# Reshaping a Helical Minibinder for a Chagasin-Domain Protein

The target is the proteinase inhibitor I42 chagasin domain-containing protein; the sequence shown may be one domain of it.

Target sequence: MSFYNDPEIPIKVILGQTFTISLESIPSTGYTWEANYDSTVIELLKPQRFVPNTSAVGGSGLELFDFQTKQHGKTQIKMKMQREWEETPKEVKIFEVHIE

Starting binder: PEELRRLMEENVENAGHSARVDPQNKEIYMMLAIEVMLDLIEQYKDKYSREEMIEVLEESLKELKEVFEEIEEELKNQ

In silico complex, binder last:
Amino acid sequence: MSFYNDPEIPIKVILGQTFTISLESIPSTGYTWEANYDSTVIELLKPQRFVPNTSAVGGSGLELFDFQTKQHGKTQIKMKMQREWEETPKEVKIFEVHIE
Amino acid sequence: PEELRRLMEENVENAGHSARVDPQNKEIYMMLAIEVMLDLIEQYKDKYSREEMIEVLEESLKELKEVFEEIEEELKNQ
């Protein structure tokens, strides 16, 4: 159980534990992160949380996505930054998850 | 309490890495690391003694402090 922000580092967790993906965000721009994942393997716990960086001008901070592990194995979580009304994401990050 | 210690060490390592990748949010990553430590204590409260859990937590907080001091020193040299 921990948090991760670097898609180059595989997330290694134990079945039954939770983990968090943290991503930089400026919600006032209309861009937010969305998660695509295999819900038979992992489950997103509640809508993402936003933690503002109170030292930053412009309302930046972190979006936090808490996941529950459900099955052993390897899976991917695809994170897309986009505006609700747009179909093409501005940014995509793919996290590898190894559930032991 | 080897399992708890291993998880705490992994948490500190991940927090340090996150702060190096995204230094502008380093204080948030430090706060999240502490939140995870408390969640781990809650998860393992019935498996280990209070003294064992306090000892591991103290070790982990010391490591977290050292990692973030190192990161701040690295940022001064940029």
């Amino acid at each position: 159980m921990s948090f991760y922000n670097d898609p180059e580092i595989p997330i290694k967790v134990i079945l039954g534990q939770t983990f968090t993906i943290s991503l930089e965000s400026i919600p006032s721009t209309g861009y937010t992160w969305e998660a695509n994942y295999d819900s038979t393997v992992i489950e997103l716990l509640k809508p993402q949380r936003f933690v503002p960086n109170t030292s930053a001008v412009g309302g930046s901070g972190l979006e936090l996505f808490d996941f529950q592990t459900k099955q052993h194995g390897k899976t991917q979580i695809k994170m897309k930054m986009q505006r609700e009304w747009e179909e093409t994401p501005k940014e995509v990050k793919i996290f590898e998850v190894h559930i032991e | 309490p080897e399992e708890l210690r291993r998880l705490m060490e992994e948490n500190v390592e991940n927090a340090g890495h996150s702060a190096r990748v995204d230094p502008q949010n380093k204080e948030i990553y430090m706060m999240l690391a502490i939140e995870v430590m408390l969640d781990l204590i809650e998860q393992y409260k019935d498996k280990y003694s209070r003294e064992e859990m306090i000892e591991v937590l103290e070790e982990s907080l010391k490591e977290l402090k050292e990692v973030f001091e190192e990161i701040e020193e690295e940022l001064k040299n940029q």

Every structure and effect described here is a computed prediction, and none has been tested at the bench.

## 1. Asn14Thr and Ser18His

Binding with Asn14Thr and Ser18His, both in the binder's first helix, is predicted to worsen greatly, so the starting design remains the best design so far. There, Asn14 hydrogen-bonds to the target's Ser2 and Tyr4 and lies against both, while Ser18 hydrogen-bonds to the target's Asn5 through side chain and backbone. The mutant has no reliable modelled pose, so its contacts cannot be compared. Histidine's bulk in place of a small serine may be part of the problem.

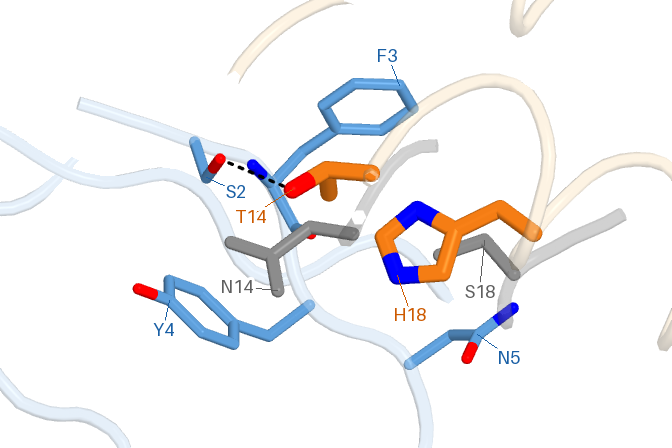
Close-up of Asn14Thr and Ser18His with target residues Ser2, Phe3, Tyr4 and Asn5; old side chains are gray, new ones orange and the target's blue. The close-ups each come from a single predicted structure, whose polar contacts are dashed; only those that persist from model to model count as bonds in the text.

## 2. Ile28Gly and Ala33Asn

Under Ile28Gly and Ala33Asn, both in the second helix, predicted affinity for the target goes down sharply, and the starting design is kept. Ile28 nestles against the target's Val51, Asn53 and Leu62, and Ala33 against its Phe3. Again the mutant settles into no dependable pose. Glycine has no side chain to cover Val51 and Leu62, which probably contributes.

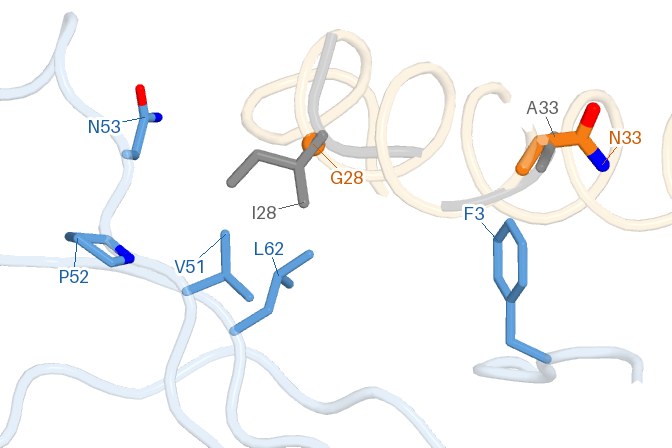
Close-up of Ile28Gly and Ala33Asn with target residues Phe3, Val51, Pro52, Asn53 and Leu62.

## 3. Ala15Ser and Asp22Asn

Once Ala15Ser (first helix) and Asp22Asn (the loop between helices) are introduced, the interaction between this binder and the target is expected to weaken; the starting design still leads. Ala15 touches the target's Phe3, but Ser15 makes no lasting contact. Asp22 lies against the target's Glu24, like charge facing like; Asn22 removes that charge but only grazes Asn5, Glu24 and Leu62. Elsewhere, the binder's Tyr29 gains a hydrogen bond to and packing on the target's Ser22, while Asn11 loses its hydrogen bond to Ser2 and Asn14 its contacts with Tyr4. Serine's polarity probably suits Phe3 less well than alanine does.

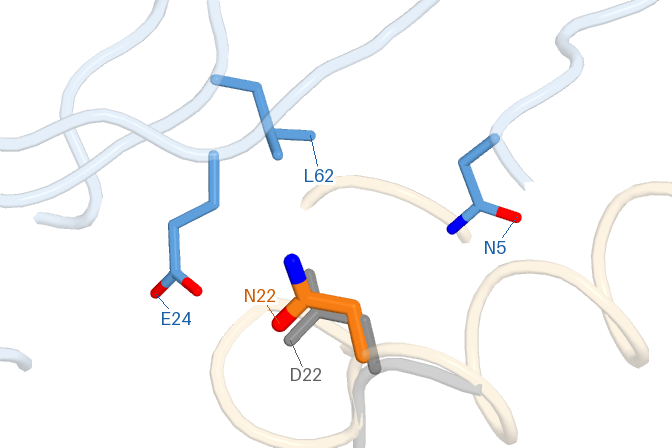
Close-up of Asp22Asn with target residues Asn5, Glu24 and Leu62.

## 4. Asn25Ala and Leu32Met

Here's what Asn25Ala (loop) and Leu32Met (second helix) are predicted to do to this binder: they raise its affinity, and the mutant becomes the best design so far. Ala25 gives up asparagine's hydrogen bond to the target's Asn53 but keeps the contact with Leu62, and Met32 still covers Phe3 and Leu64. The binder's Asn14 trades its hydrogen bonds to Ser2 and Tyr4 for one to the backbone of Phe3. Tyr29 gains packing on Asn5 and a hydrogen bond to Ser22, though Asn11 loses its bond to Ser2. Small, apolar alanine plausibly suits Leu62, but the two mutations' shares cannot be separated.

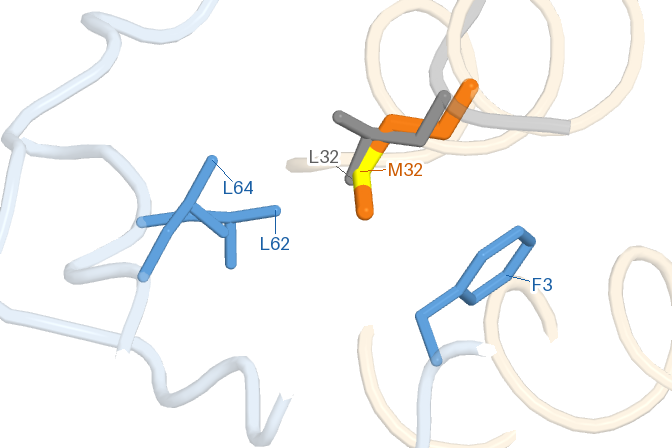
Close-up of Leu32Met with target residues Phe3, Leu62 and Leu64.

## 5. Ser18Ile and Asp22Arg

When introduced into this binder, Ser18Ile (first helix) and Asp22Arg (loop) are predicted to impair binding to the target severely, so the mutant is dropped. In the best design so far, Ser18 rests on the target's Phe3 and its backbone hydrogen-bonds to Asn5, while Asp22 faces Glu24. Arginine's positive charge might be expected to attract Glu24, yet no trustworthy pose emerges. The contacts do not show which mutation is responsible.

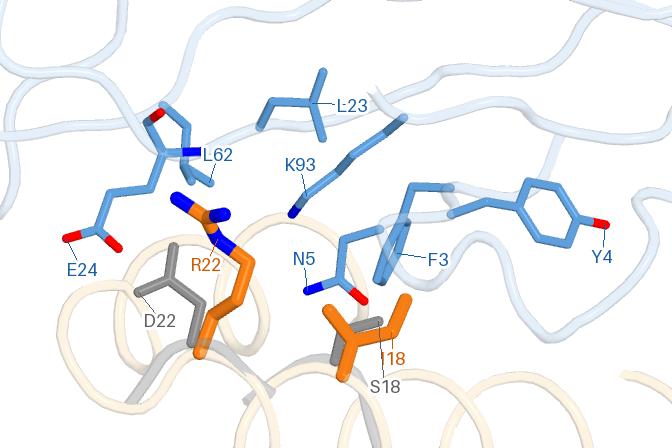
Close-up of Asp22Arg and Ser18Ile, laid onto the earlier design's pose, with target residues Phe3, Tyr4, Asn5, Leu23, Glu24, Leu62 and Lys93.

## 6. His17Pro and Ile28Val

Binding with His17Pro (first helix) and Ile28Val (second helix) is predicted to worsen greatly, leaving the best design so far in place. His17 hydrogen-bonds to the target's Asp6 and packs on Asp6 and Ile9; Pro17 holds neither. Val28 keeps Val51 and Leu62 but loses Asn53. The binder's Asp22 gains a hydrogen bond to Asn5, whereas Tyr29 no longer packs there. Proline, a poor fit inside a helix, is a likely culprit.

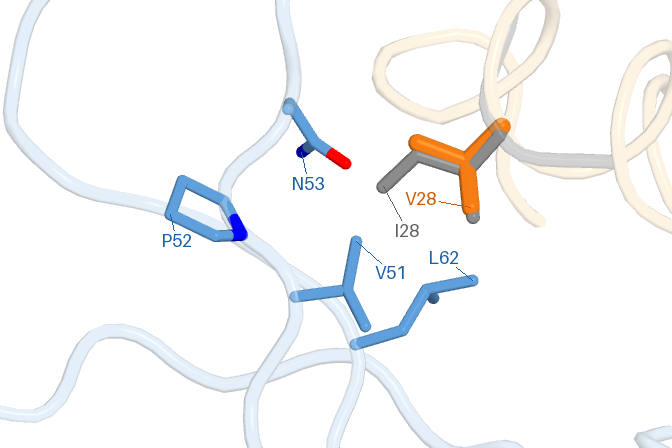
Close-up of Ile28Val with target residues Val51, Pro52, Asn53 and Leu62.

## 7. Ile28Leu and Leu40Val

Under Ile28Leu and Leu40Val, both in the second helix, predicted affinity for the target goes down, and the mutant is not carried forward. Leu28 touches the same target residues as Ile28 (Val51, Asn53 and Leu62), and Val40 stays on Met1 as Leu40 does. Gln24 of the binder even gains a backbone hydrogen bond to Asn53, while Met32 loses Leu64. These small shifts hardly explain the decline.

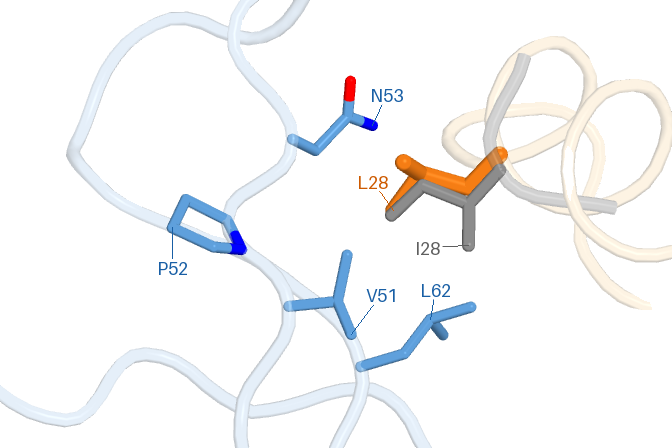
Close-up of Ile28Leu with target residues Val51, Pro52, Asn53 and Leu62.

## 8. His17Asn and Glu27Tyr

Once His17Asn (first helix) and Glu27Tyr (second helix) are introduced, the interaction between this binder and the target is predicted to weaken, and the best design so far stands. Asn17 keeps none of His17's contacts with the target's Asp6 and Ile9. Glu27 only brushes Thr54, and Tyr27 finds nothing lasting. Gln24 gains a hydrogen bond to Ser60, but Val36 loses Met1. Asparagine is probably too short to replace histidine here.

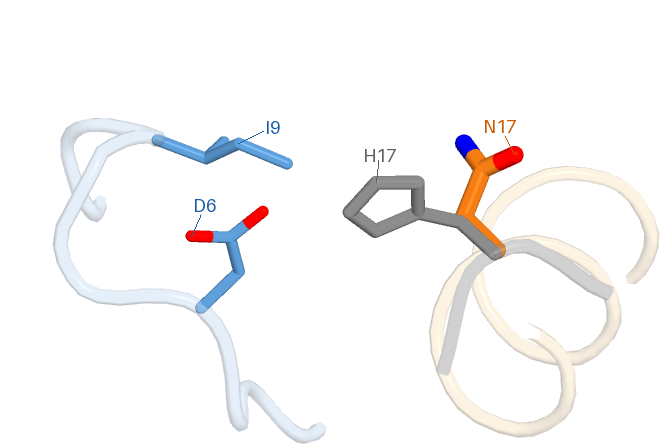
Close-up of His17Asn with target residues Asp6 and Ile9.

## 9. Asn14Leu and Ala25Gln

Here's what Asn14Leu (first helix) and Ala25Gln (loop) are predicted to do to this binder: they lower its affinity, so neither is kept. Leu14 packs on the target's Tyr4 but loses Asn14's hydrogen bond to the backbone of Phe3, as an apolar side chain must. Gln25 adds hydrogen bonds to Asn53 and Ser60 and touches Gly61 as well as Leu62. Ser18 and Gln24 also gain hydrogen bonds, to Asn5 and Asn53. Against this, the binder's Tyr29 loses its packing on Asn5 and all contact with Ser22.

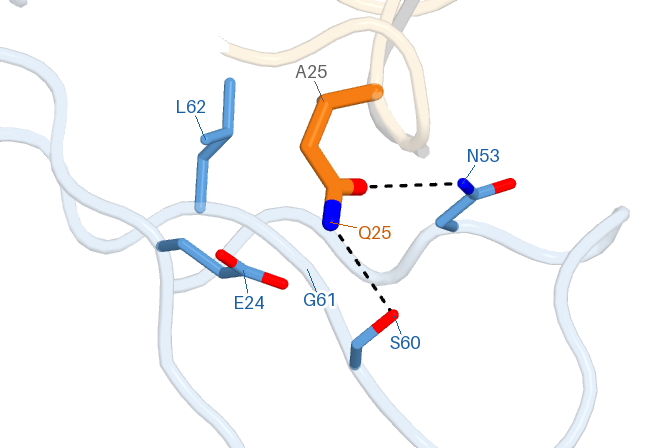
Close-up of Ala25Gln with target residues Glu24, Asn53, Ser60, Gly61 and Leu62.

## 10. Asn14Glu and Val36Met

When introduced into this binder, Asn14Glu (first helix) and Val36Met (second helix) are predicted to impair binding to the target severely; the best design so far is unchanged. Glu14 loses the hydrogen bond to the backbone of Phe3 and merely skims Ser2, perhaps because a charged group suits this spot less than a neutral amide. Met36 keeps the target's Met1 but not Phe3. Ser18 gains a hydrogen bond to Asn5, while Tyr29 loses its packing on Asn5 and Met32 its contact with Leu64.

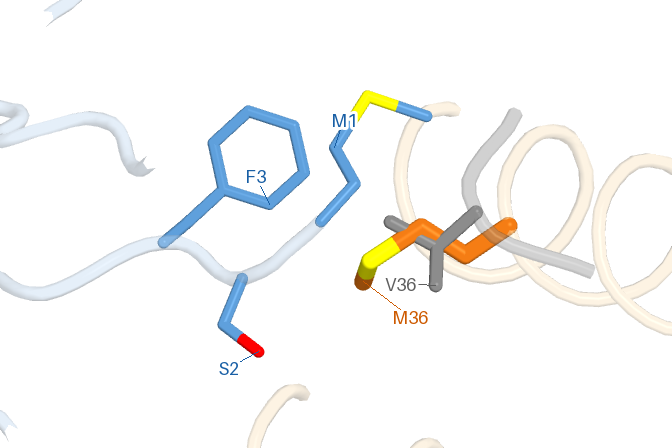
Close-up of Val36Met with target residues Met1, Ser2 and Phe3.

## 11. Asn14His and Ala25Val

Binding with Asn14His (first helix) and Ala25Val (loop) is predicted to worsen, and the mutant is set aside. Locally, both gain contacts: His14 keeps the hydrogen bond to the backbone of Phe3 and packs on Phe3 and Tyr4, and Val25 reaches the target's Glu24 and Gly61 besides Leu62. Ser18 and Asp22 gain hydrogen bonds to Asn5, and Gln24 one to Asn53. However, Ala15 loses Phe3, Asp22 its packing on Glu24, and Val36 Met1. The larger side chains may disturb their neighbors.

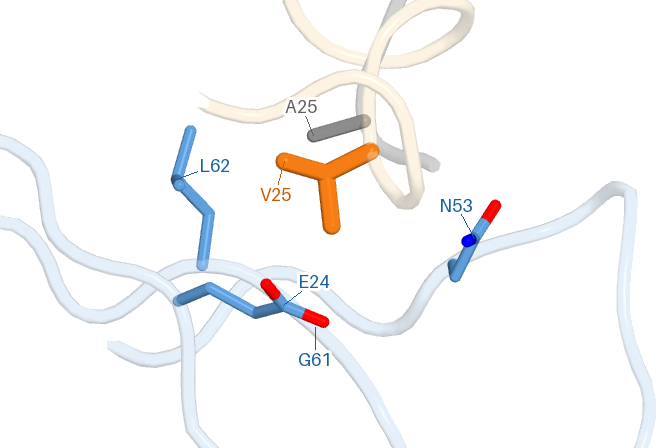
Close-up of Ala25Val with target residues Glu24, Asn53, Gly61 and Leu62.

## 12. Asp22Glu and Ala33Leu

Under Asp22Glu (loop) and Ala33Leu (second helix), predicted affinity for the target goes down, so the best design so far holds its place. Glu22 hydrogen-bonds to the target's Asn5 and to the backbone of Glu24, and packs on Asn5, Leu23 and Glu24. Leu33, like Ala33, scarcely meets Phe3. Asn14 loses its bond to the backbone of Phe3, and Val36 loses Met1. Glu22 also keeps a negative charge beside Glu24, a probable drawback.

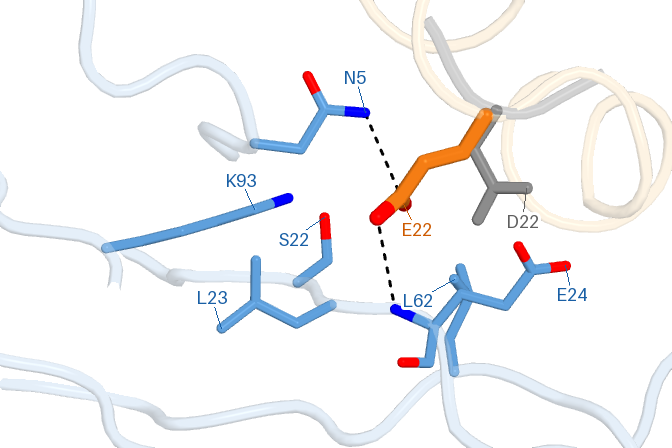
Close-up of Asp22Glu with target residues Asn5, Ser22, Leu23, Glu24, Leu62 and Lys93.

## 13. Tyr29Gln and Val36Ile

Once Tyr29Gln and Val36Ile, both in the second helix, are introduced, the interaction between this binder and the target is predicted to weaken greatly, and the mutant is discarded. Tyr29 packs on the target's Phe3, Asn5, Ser22 and Leu62 and hydrogen-bonds to Asn5 and Ser22; Val36 covers Met1 and Phe3. No credible pose replaces this arrangement. Glutamine lacks the aromatic ring that spans so many neighbors, a likely loss.

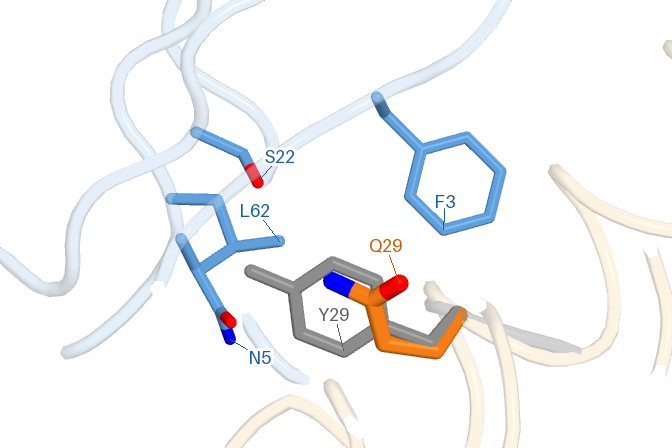
Close-up of Tyr29Gln, laid onto the earlier design's pose, with target residues Phe3, Asn5, Ser22 and Leu62.

## 14. Val21Ile and Asp22Ser

Here's what Val21Ile (end of the first helix) and Asp22Ser (loop) are predicted to do to this binder: they raise its affinity, and the mutant becomes the best design so far. Ile21 packs on the target's Asn5 and Asp6, just as Val21 does. Ser22 still lies against Glu24 but now hydrogen-bonds to it, where Asp22 set like charges together. Val36 loses Met1. Relief of that repulsion is a plausible reason, though Val21Ile may contribute.

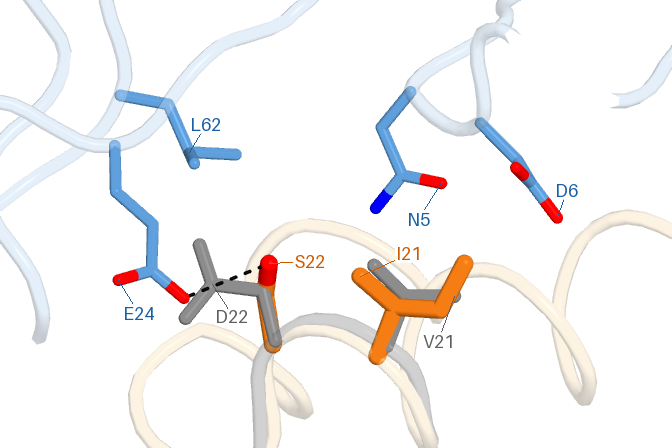
Close-up of Asp22Ser and Val21Ile with target residues Asn5, Asp6, Glu24 and Leu62.

## 15. Ala15Gln and Tyr29Arg

When introduced into this binder, Ala15Gln (first helix) and Tyr29Arg (second helix) are predicted to impair binding to the target severely, and the best design so far is retained. Ala15 sits on the target's Phe3, beside the broad contacts of Tyr29 with Phe3, Asn5, Ser22 and Leu62. The mutant has no reliable pose. Arginine brings charge and no aromatic ring to a partly apolar patch, which probably hurts.

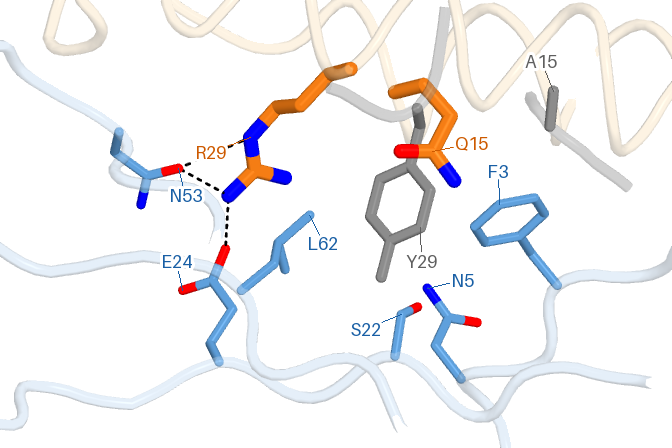
Close-up of Tyr29Arg and Ala15Gln with target residues Phe3, Asn5, Ser22, Glu24, Asn53 and Leu62.

## 16. Ala15Ile and Ile28Val

Binding with Ala15Ile (first helix) and Ile28Val (second helix) is predicted to worsen, so the mutant is not adopted. Ile15 still packs on the target's Phe3, while Val28 keeps Val51 and Leu62 but loses Asn53. Meanwhile His17 no longer packs on Asp6, nor Tyr29 on Phe3 and Asn5. Isoleucine's extra bulk may crowd a place that suits alanine.

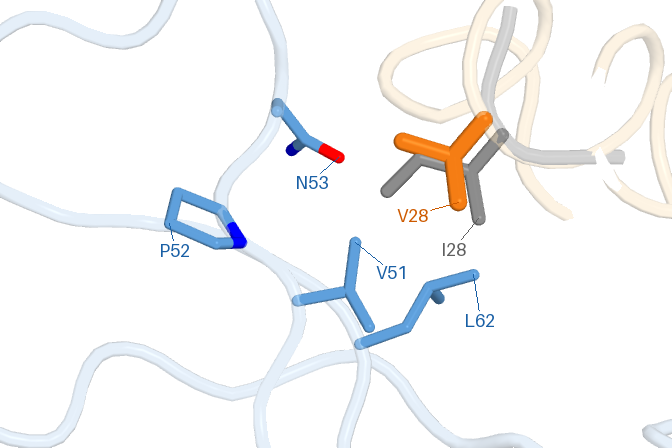
Close-up of Ile28Val with target residues Val51, Pro52, Asn53 and Leu62.

## The final design

The overall best is the mutant of section 14, which carries Val21Ile, Asp22Ser, Asn25Ala and Leu32Met. It is predicted to bind far better than the starting design.

Final binder: PEELRRLMEENVENAGHSARISPQAKEIYMMMAIEVMLDLIEQYKDKYSREEMIEVLEESLKELKEVFEEIEEELKNQ

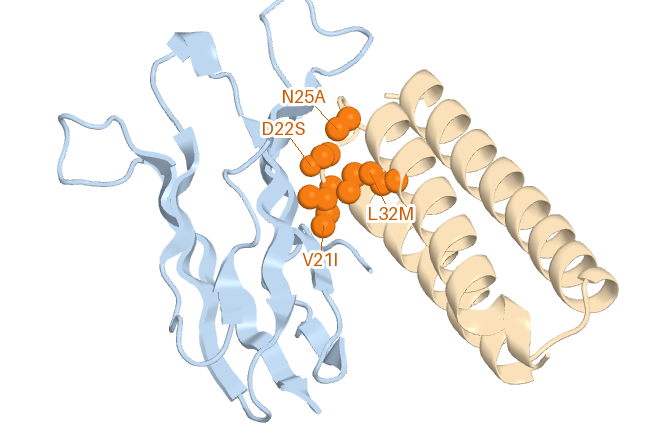
The whole final complex, with the target pale blue, the binder pale orange and the side chains that differ from the start as orange spheres.

## What this target wants from a binder

The predictions favor an apolar and aromatic core on the second helix. Tyr29 bridges the target's Phe3, Asn5, Ser22 and Leu62, and both polar replacements fare very badly, though each comes with a second mutation. Ile28 covers Val51 and Leu62; glycine, valine and leucine all appear only in weaker pairs. Met32 serves Phe3 and Leu64, and Val36 is best left alone.

On the first helix, the predictions favor a small alanine at position 15 against Phe3, His17 for Asp6 and Ile9, Ser18 for Asn5, and Asn14 for the backbone of Phe3. No replacement tried at these positions helps, but all were tested in pairs, so individual blame stays uncertain.

In the loop, small and uncharged looks best: Ser22 beside Glu24, and Ala25 against Leu62. Losing the charge at position 22 is not enough by itself, since Asp22Asn appears in a weaker pair. What to avoid, on these predictions, is proline at position 17, negative charge facing Glu24, and bulk added for its own sake: several mutants gain local contacts yet rank lower because, perhaps, neighboring ones are lost.